Q: The target is the fission yeast transport protein particle 20 kDa subunit: MTAYAAIIGTKDNPVYELEMGPINEKLDRSLNSHLNQFIVHSSLDIVDQLQWTSNAFYMKTIDQFHEMYISAYVTPSNMRFMLLHQNQSADNIKLFFQELHELYIKTLMSPFYQPNQPIRSQAFDLKVRSIARRYL

My starting design is a helical minibinder of 77 residues: SPEEEKQRQKGVIAALKAEAAKLAAQLREVRRKGGENAFERKTRLKKALLEILAKIVQIAIKYIFKVDLSVFDVFFQ

Computed backbone of the complex, before any changes:
């Protein structure tokens, strides 16, 4: 299974990134990471435009790059959750985003976390990986 | 010859990077000026840059090249 998840801050900055398998096994890790980032960032303009025409948090699949699909979820605080995937179930992706949103809110409740900064918690990373394994 | 083909492909990558540099300059200009249709022009330029990147990646995989991709940093600007 190949997927890439990112939480994009309000300044288009990555706050969290998770790579679940490489886009191409023949590429080194650095090139796979750059490719993930470029694909997701190319779709941010689309997400930003769509949120003006929709009341829903979950935007479904908003873009496609070759054999991969980009799905998005926008929080009330304008954090963008992005998922690059191999056409996983829309219902499962929605559940993934909803649980990721709950986890993100819990992180915001910590007095030691400054909003819009990288989330470096190992506990957070392990929980996101668990949610991804459950739904993706 | 395999070595001649490898060298030829390095030339192809250089040409692709030069084309990407032209598109990156155009994207920076669209961002700076804005204006009518800026969203559509940005989206088209980003998609064209991604297609060039995909071509470079395919060559790099086949010939196991390390490739400098800094021209694509324009996505983050």
């Amino acid at each position: 299974m190949t997927a890439y998840a990112a939480i994009i801050g309000t300044k288009d900055n990555p706050v969290y990134e998770l790579e679940m398998g490489p886009i191409n096994e023949k590429l080194d890790r650095s090139l796979n990471s750059h490719l993930n980032q470029f694909i997701v960032h190319s779709s941010l303009d689309i997400v930003d435009q769509l949120q003006w025409t929709s009341n829903a948090f979950y935007m479904k699949t908003i873009d496609q790059f070759h054999e991969m699909y980009i799905s998005a979820y926008v929080t009330p605080s304008n954090m963008r959750f992005m998922l690059l995937h191999q056409n996983q179930s829309a219902d499962n992706i929605k559940l993934f985003f909803q649980e990721l949103h709950e986890l993100y809110i819990k992180t915001l409740m910590s007095p030691f976390y400054q909003p819009n900064q990288p989330i470096r918690s190992q506990a957070f990373d392990l929980k996101v990986r668990s949610i991804a394994r459950r739904y993706l | 010859s395999p070595e001649e083909e490898k060298q030829r492909q390095k030339g192809v990558i250089a040409a692709l990077k030069a084309e990407a540099a032209k598109l990156a300059a155009q994207l920076r200009e669209v961002r700076r000026k804005g204006g009518e249709n800026a969203f559509e022009r940005k989206t088209r330029l980003k998609k064209a840059l991604l297609e060039i990147l995909a071509k470079i990646v395919q060559i790099a995989i086949k010939y196991i090249f390390k490739v400098d991709l800094s021209v694509f940093d324009v996505f983050f600007q």

What is the site like?

A: It is mostly helical, with a strand and loops alongside. All structures and binding changes here are computed predictions, not measurements.

Q: Would V57E, in the binder's second helix, change binding?

A: Yes, predicted binding weakens. Neither the start nor this variant has a reliable pose, so contacts cannot say why.

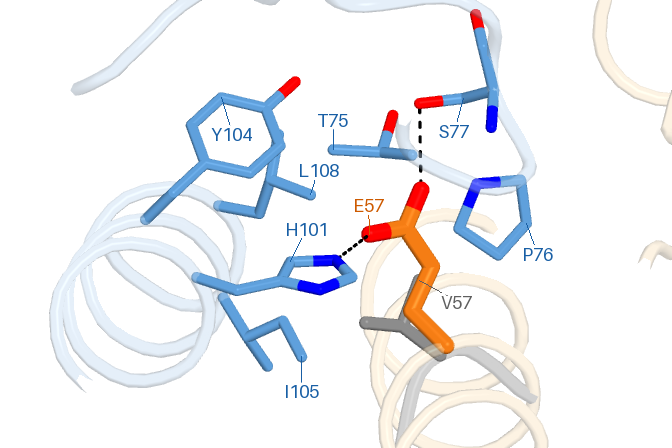
V57E near target Tyr104 and Ile105, with the old side chain gray, the new one orange and target residues blue. The close-ups each come from a single predicted structure, whose polar contacts are dashed; the text follows the consensus of the predictions, so the two can differ.

Q: Is F75H, in the third helix, stronger or weaker than the start?

A: Neither, it is predicted to be about on par. The ring becomes more polar, and the pose stays uncertain.

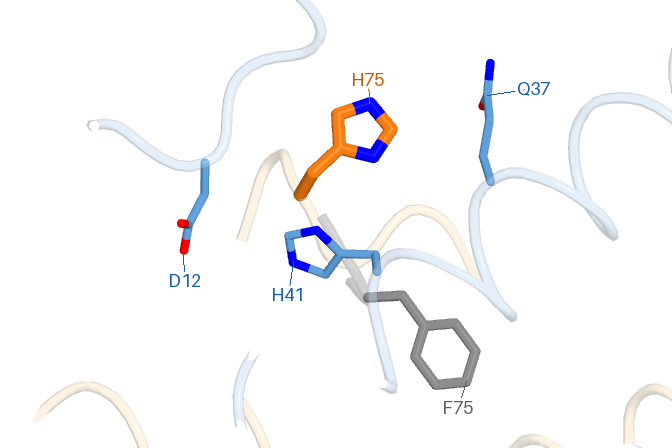
F75H with target Asp12, Gln37 and His41.

Q: Does I61L in the second helix, with F75I, compromise recognition?

A: Yes, modelled recognition suffers. Both edits reshape hydrophobic side chains, but no dependable pose shows which matters.

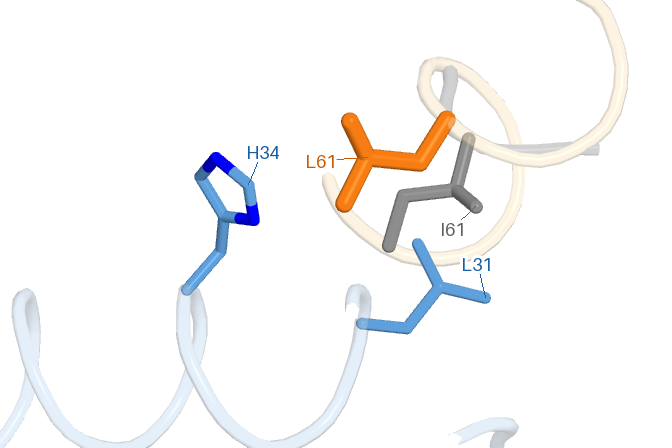
I61L with target Leu31 and His34.

Q: Should I expect better or worse binding if I order K46Y, in the second helix?

A: Expect about the same. Trading this charge for a ring leaves the binder's placement unresolved.

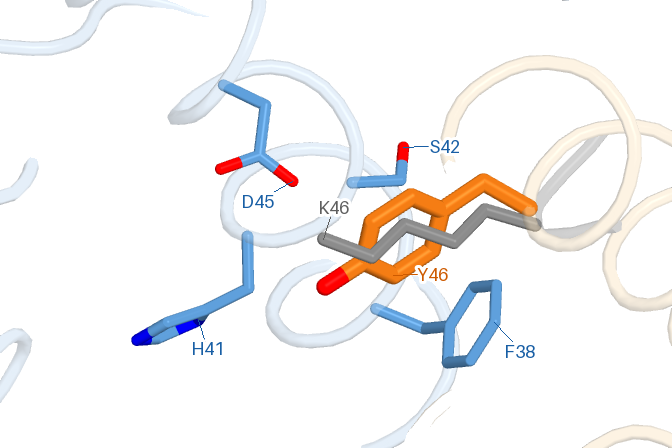
K46Y with target Phe38, Ser42 and Asp45.

Q: Would K47T, next door, bind any differently?

A: Yes, more weakly in the prediction. A long, positive side chain becomes short and neutral, with no trustworthy contacts to interpret.

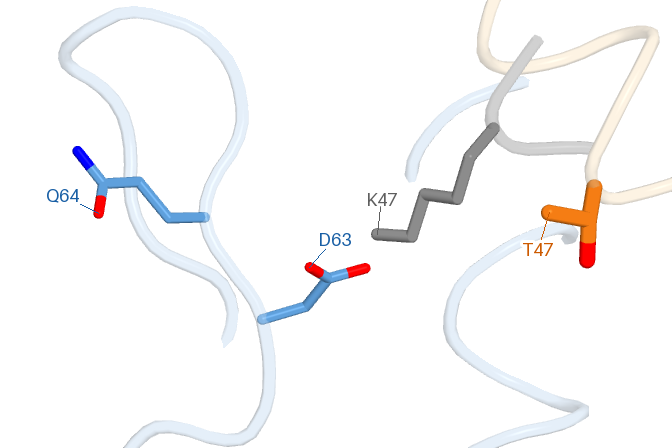
K47T with target Asp63 and Gln64.

Q: Is F75H with F76L stronger or weaker?

A: Weaker, as modelled. F75H alone changed little, which suggests F76L or the combination, though the pose remains unsettled.

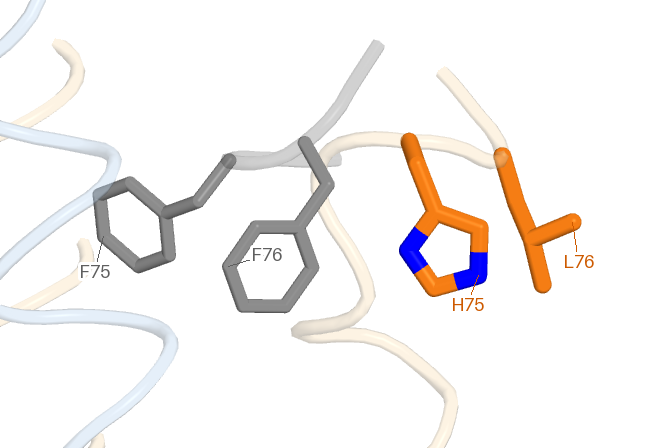
F75H and F76L on the binder.

Q: Does F39T, in the second helix, compromise recognition?

A: No, predicted recognition is essentially unaffected by losing the ring. The binder still cannot be placed reliably.

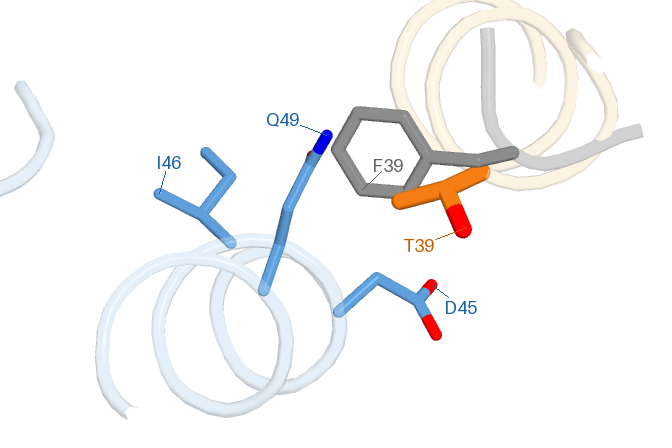
F39T with target Asp45, Ile46 and Gln49.

Q: Would K47N with F76L be a better or worse order?

A: Worse; predicted binding drops, with no firm pose to explain it. The start remains the running best.

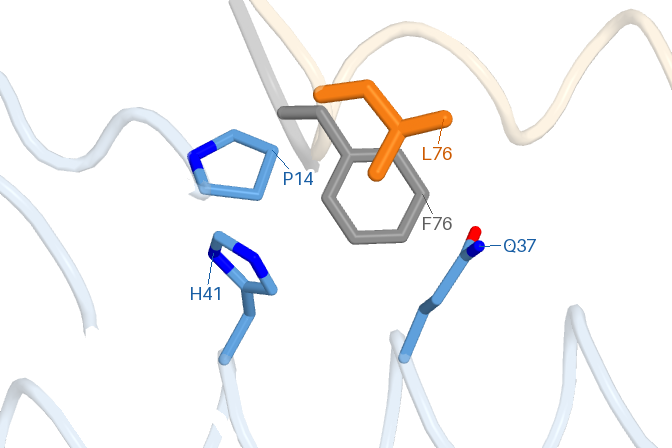
F76L with target Pro14, Gln37 and His41.

Q: Would I64R, in the loop after the second helix, alter binding?

A: Yes, predicted binding is far stronger, and the edit is carried forward. With isoleucine the pose was uncertain; now it is defined, and binder Arg64 forms salt bridges with target Glu25 and Asp28. A long, positive side chain plausibly anchors the binder at this acidic patch, where isoleucine offers no charge pairing.

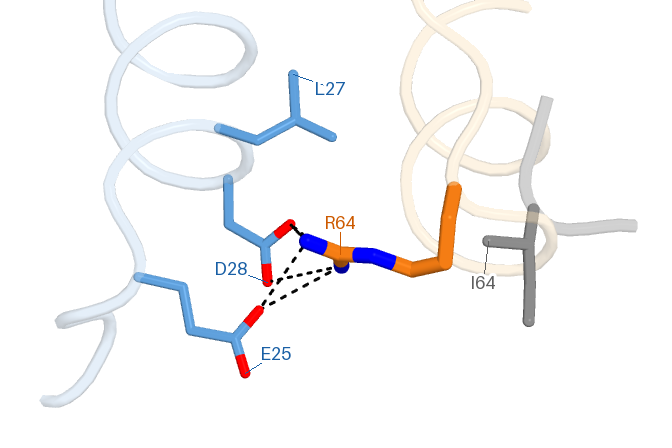
I64R with target Glu25, Leu27 and Asp28.

Q: Is F76L alone stronger or weaker than this new running best?

A: Slightly stronger in the prediction, so it is kept. Binder Leu76 rests against target Phe38 and His41, just as phenylalanine did. The smaller side chain may fit a little more easily here, although both earlier pairs containing it fared worse before Arg64 was present.

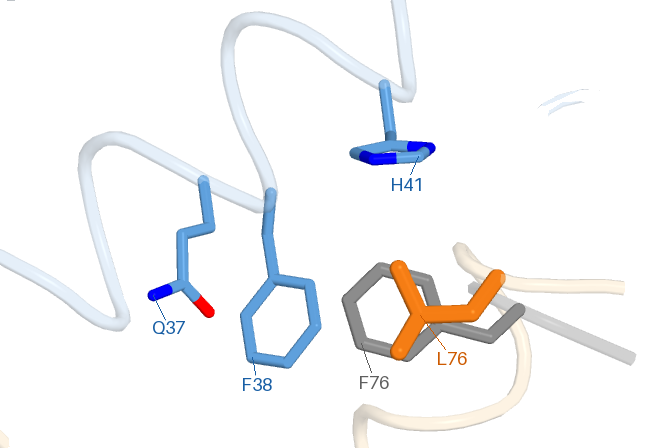
F76L with target Gln37, Phe38 and His41.

Q: Does K66E in the loop, with the reversal L76F, compromise recognition?

A: No, predicted recognition is about the same, and the running best stands. Binder position 66 grazes target Leu27 with either charge, and position 76 keeps its partners. The backbone of binder Phe75 gains a hydrogen bond to target His41, perhaps offsetting packing lost at target Ser42 and Asp45.

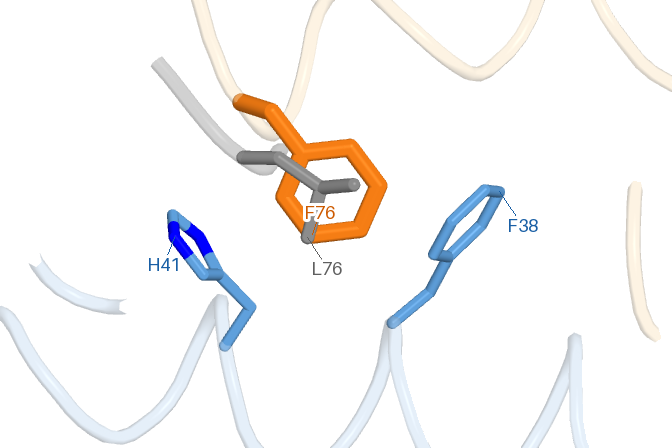
L76F with target Phe38 and His41.

Q: I'm considering ordering K46Y with L50W, both in the second helix. Better or worse?

A: Far worse; predicted binding drops and the pose becomes unreliable. Binder Lys46 had lain against target Ser42 and paired with Asp45, while binder Leu50 nestled among target Phe38, Ile39 and Phe65. Tryptophan may overfill that hydrophobic patch, and tyrosine cannot form the salt bridge. K46Y was neutral only in the poorly placed start, so this step cannot single out either edit.

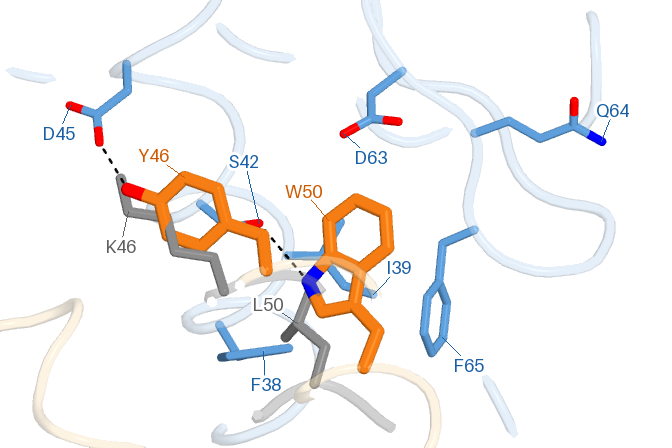
K46Y and L50W with target Phe38, Ile39, Asp45 and Phe65.

Q: Would F39Y make any difference?

A: Yes, modelled binding is far weaker. Binder Phe39 lay against target Asp45, Ile46 and Gln49, whereas tyrosine only brushes Asp45. The pose shifts, adding contacts at target Leu35 and His66 but taking binder Leu50 off target Phe38 and Ile39. The added hydroxyl may be hard to accommodate in this pose; threonine was tolerated before any pose had settled.

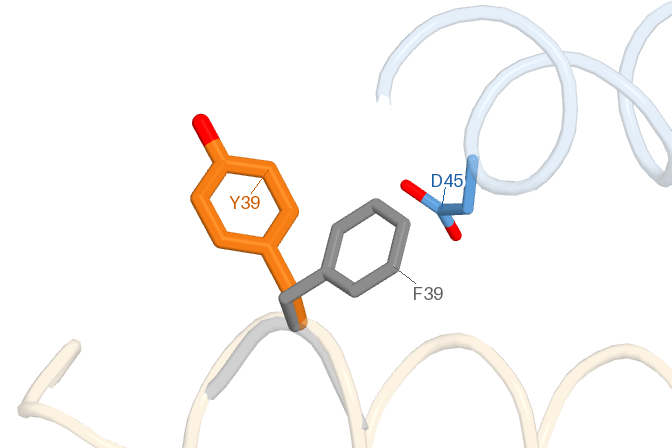
F39Y with target Asp45.

Q: Is K47Y stronger or weaker than the running best?

A: Much weaker, as predicted. Binder Lys47's salt bridge with target Asp63 becomes a hydrogen bond and packing. The binder shifts, its Lys46 switching from target Asp45 to Asp63 and its Leu50 leaving target Phe38 and Ile39. A positive charge at position 47 probably helps align the helix, consistent with the earlier losses involving threonine and asparagine.

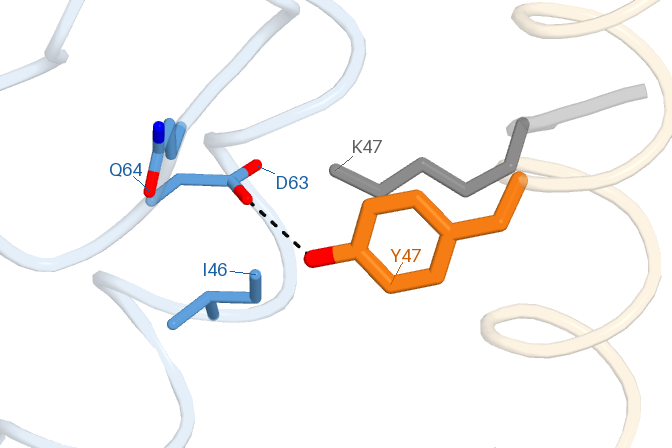
K47Y with target Ile46, Asp63 and Gln64.

Q: Does F65I, in the binder's loop, compromise recognition?

A: No, predicted recognition improves, and the edit is kept. Binder Phe65 only skimmed target Leu27 and Leu31, and isoleucine skims just Leu27. Such faint contacts do not explain the gain.

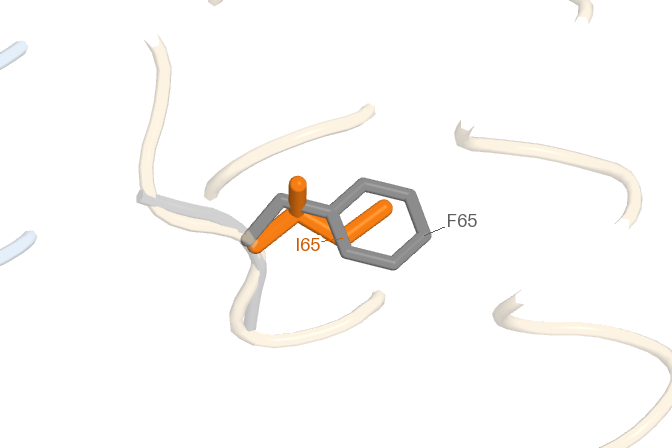
F65I on the binder.

Q: With that in place, would K66E with L76F be a better or worse order?

A: Worse this time; predicted binding drops. Binder Glu66 loses lysine's light touch on target Leu27, and binder Phe76 keeps target Phe38 and His41 but lacks leucine's contact with Gln37. Binder Lys47 also loses a hydrogen bond to the backbone of target Gln64. The same pair was neutral before, so its effect seems to depend on the surrounding sequence.

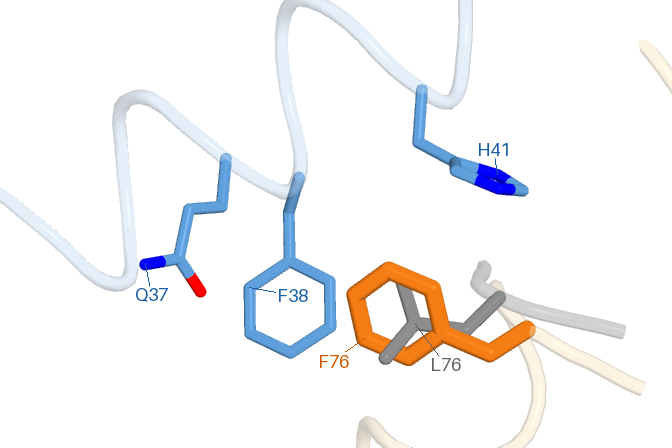
L76F with target Gln37, Phe38 and His41.

Q: Would K47R with L53A, both in the second helix, change binding?

A: Yes, predicted binding strengthens, and both are carried forward. Binder Arg47 preserves the salt bridge with target Asp63 and the hydrogen bond to Gln64's backbone. Binder Ala53 scarcely reaches target Leu35 and Phe38, which leucine pressed against, but binder Ala54 now meets the former and Leu69 the latter, while binder Ile61 leaves target Leu31. The smaller residue may let its neighbours settle closer, though neither edit can be credited alone.

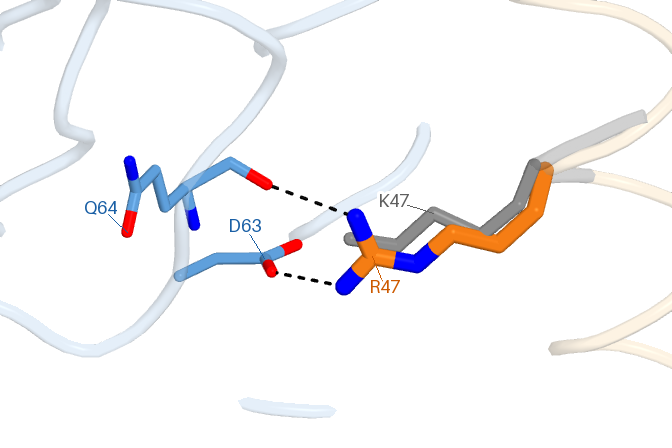
K47R with target Asp63 and Gln64.

Q: Is F75W with L76A stronger or weaker?

A: Far weaker in the model. Binder Trp75 keeps phenylalanine's contacts with target Phe38 and Ser42 and adds His41, while binder Ala76 retains target His41 but loses Phe38. Binder Leu69 also leaves that ring, and binder Arg47 loses its hydrogen bond to target Gln64. Despite some new packing elsewhere, redistributing bulk may unseat the third helix; either edit could be responsible.

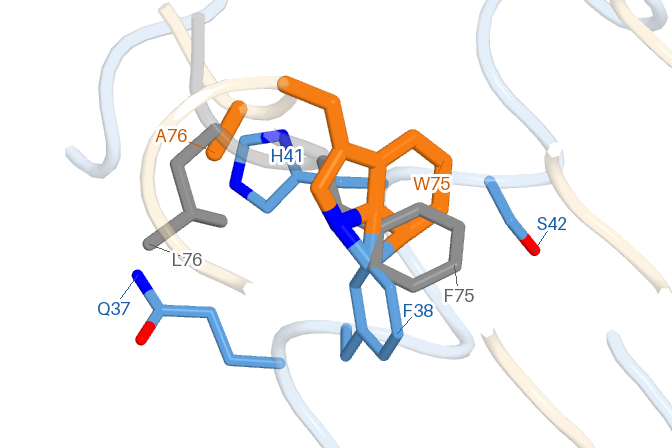
F75W and L76A with target Phe38, His41 and Ser42.

Q: Does L50I compromise recognition?

A: Yes, predicted recognition is poorer. Binder Ile50 touches the same target residues as leucine, Phe38, Ile39 and Phe65, but binder Leu76 trades target Phe38 for Gln37. Branching closer to the backbone may subtly disturb the packing.

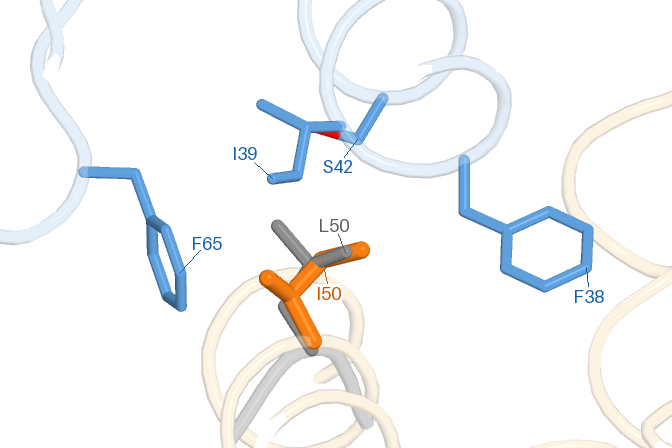
L50I with target Phe38, Ile39 and Phe65.

Q: Which design is best overall?

A: The one carrying K47R, L53A, I64R, F65I and F76L, with a confident modelled interface and far better predicted binding than the start: SPEEEKQRQKGVIAALKAEAAKLAAQLREVRRKGGENAFERKTRLKRALLEIAAKIVQIAIKYRIKVDLSVFDVFLQ

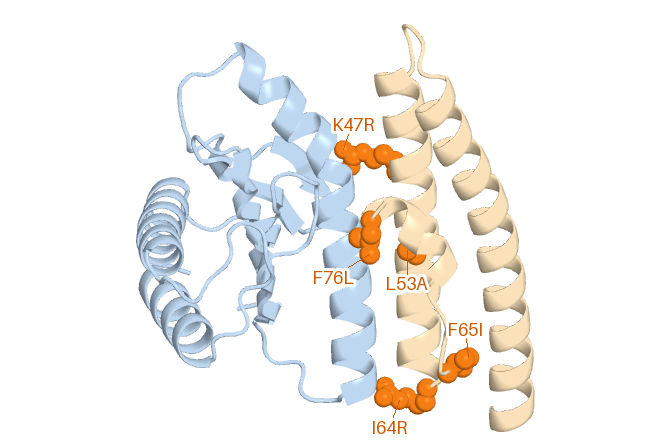
The final complex, with the target pale blue, the binder pale orange and side chains that differ from the start as orange spheres.

Q: What does this target want from a binder?

A: The predictions favor a hydrophobic centre flanked by positive charges. Binder Leu50 sits among target Phe38, Ile39 and Phe65, while binder Leu69, Phe72, Phe75 and Leu76 also gather around target Phe38. Around them, binder Arg64 pairs with target Asp28, binder Arg47 with target Asp63, and binder Lys42 and Lys46 with target Asp45. Of these, Arg64 has the clearest support from a single edit.

On the binder, the predictions also favor phenylalanine over tyrosine at 39, isoleucine at 65, alanine at 53 alongside Arg47 and, slightly, leucine at 76. They argue against removing the charge at 47, placing glutamate at 57 or swapping Leu50 even for isoleucine, and against pairing K46Y with L50W or F75W with L76A.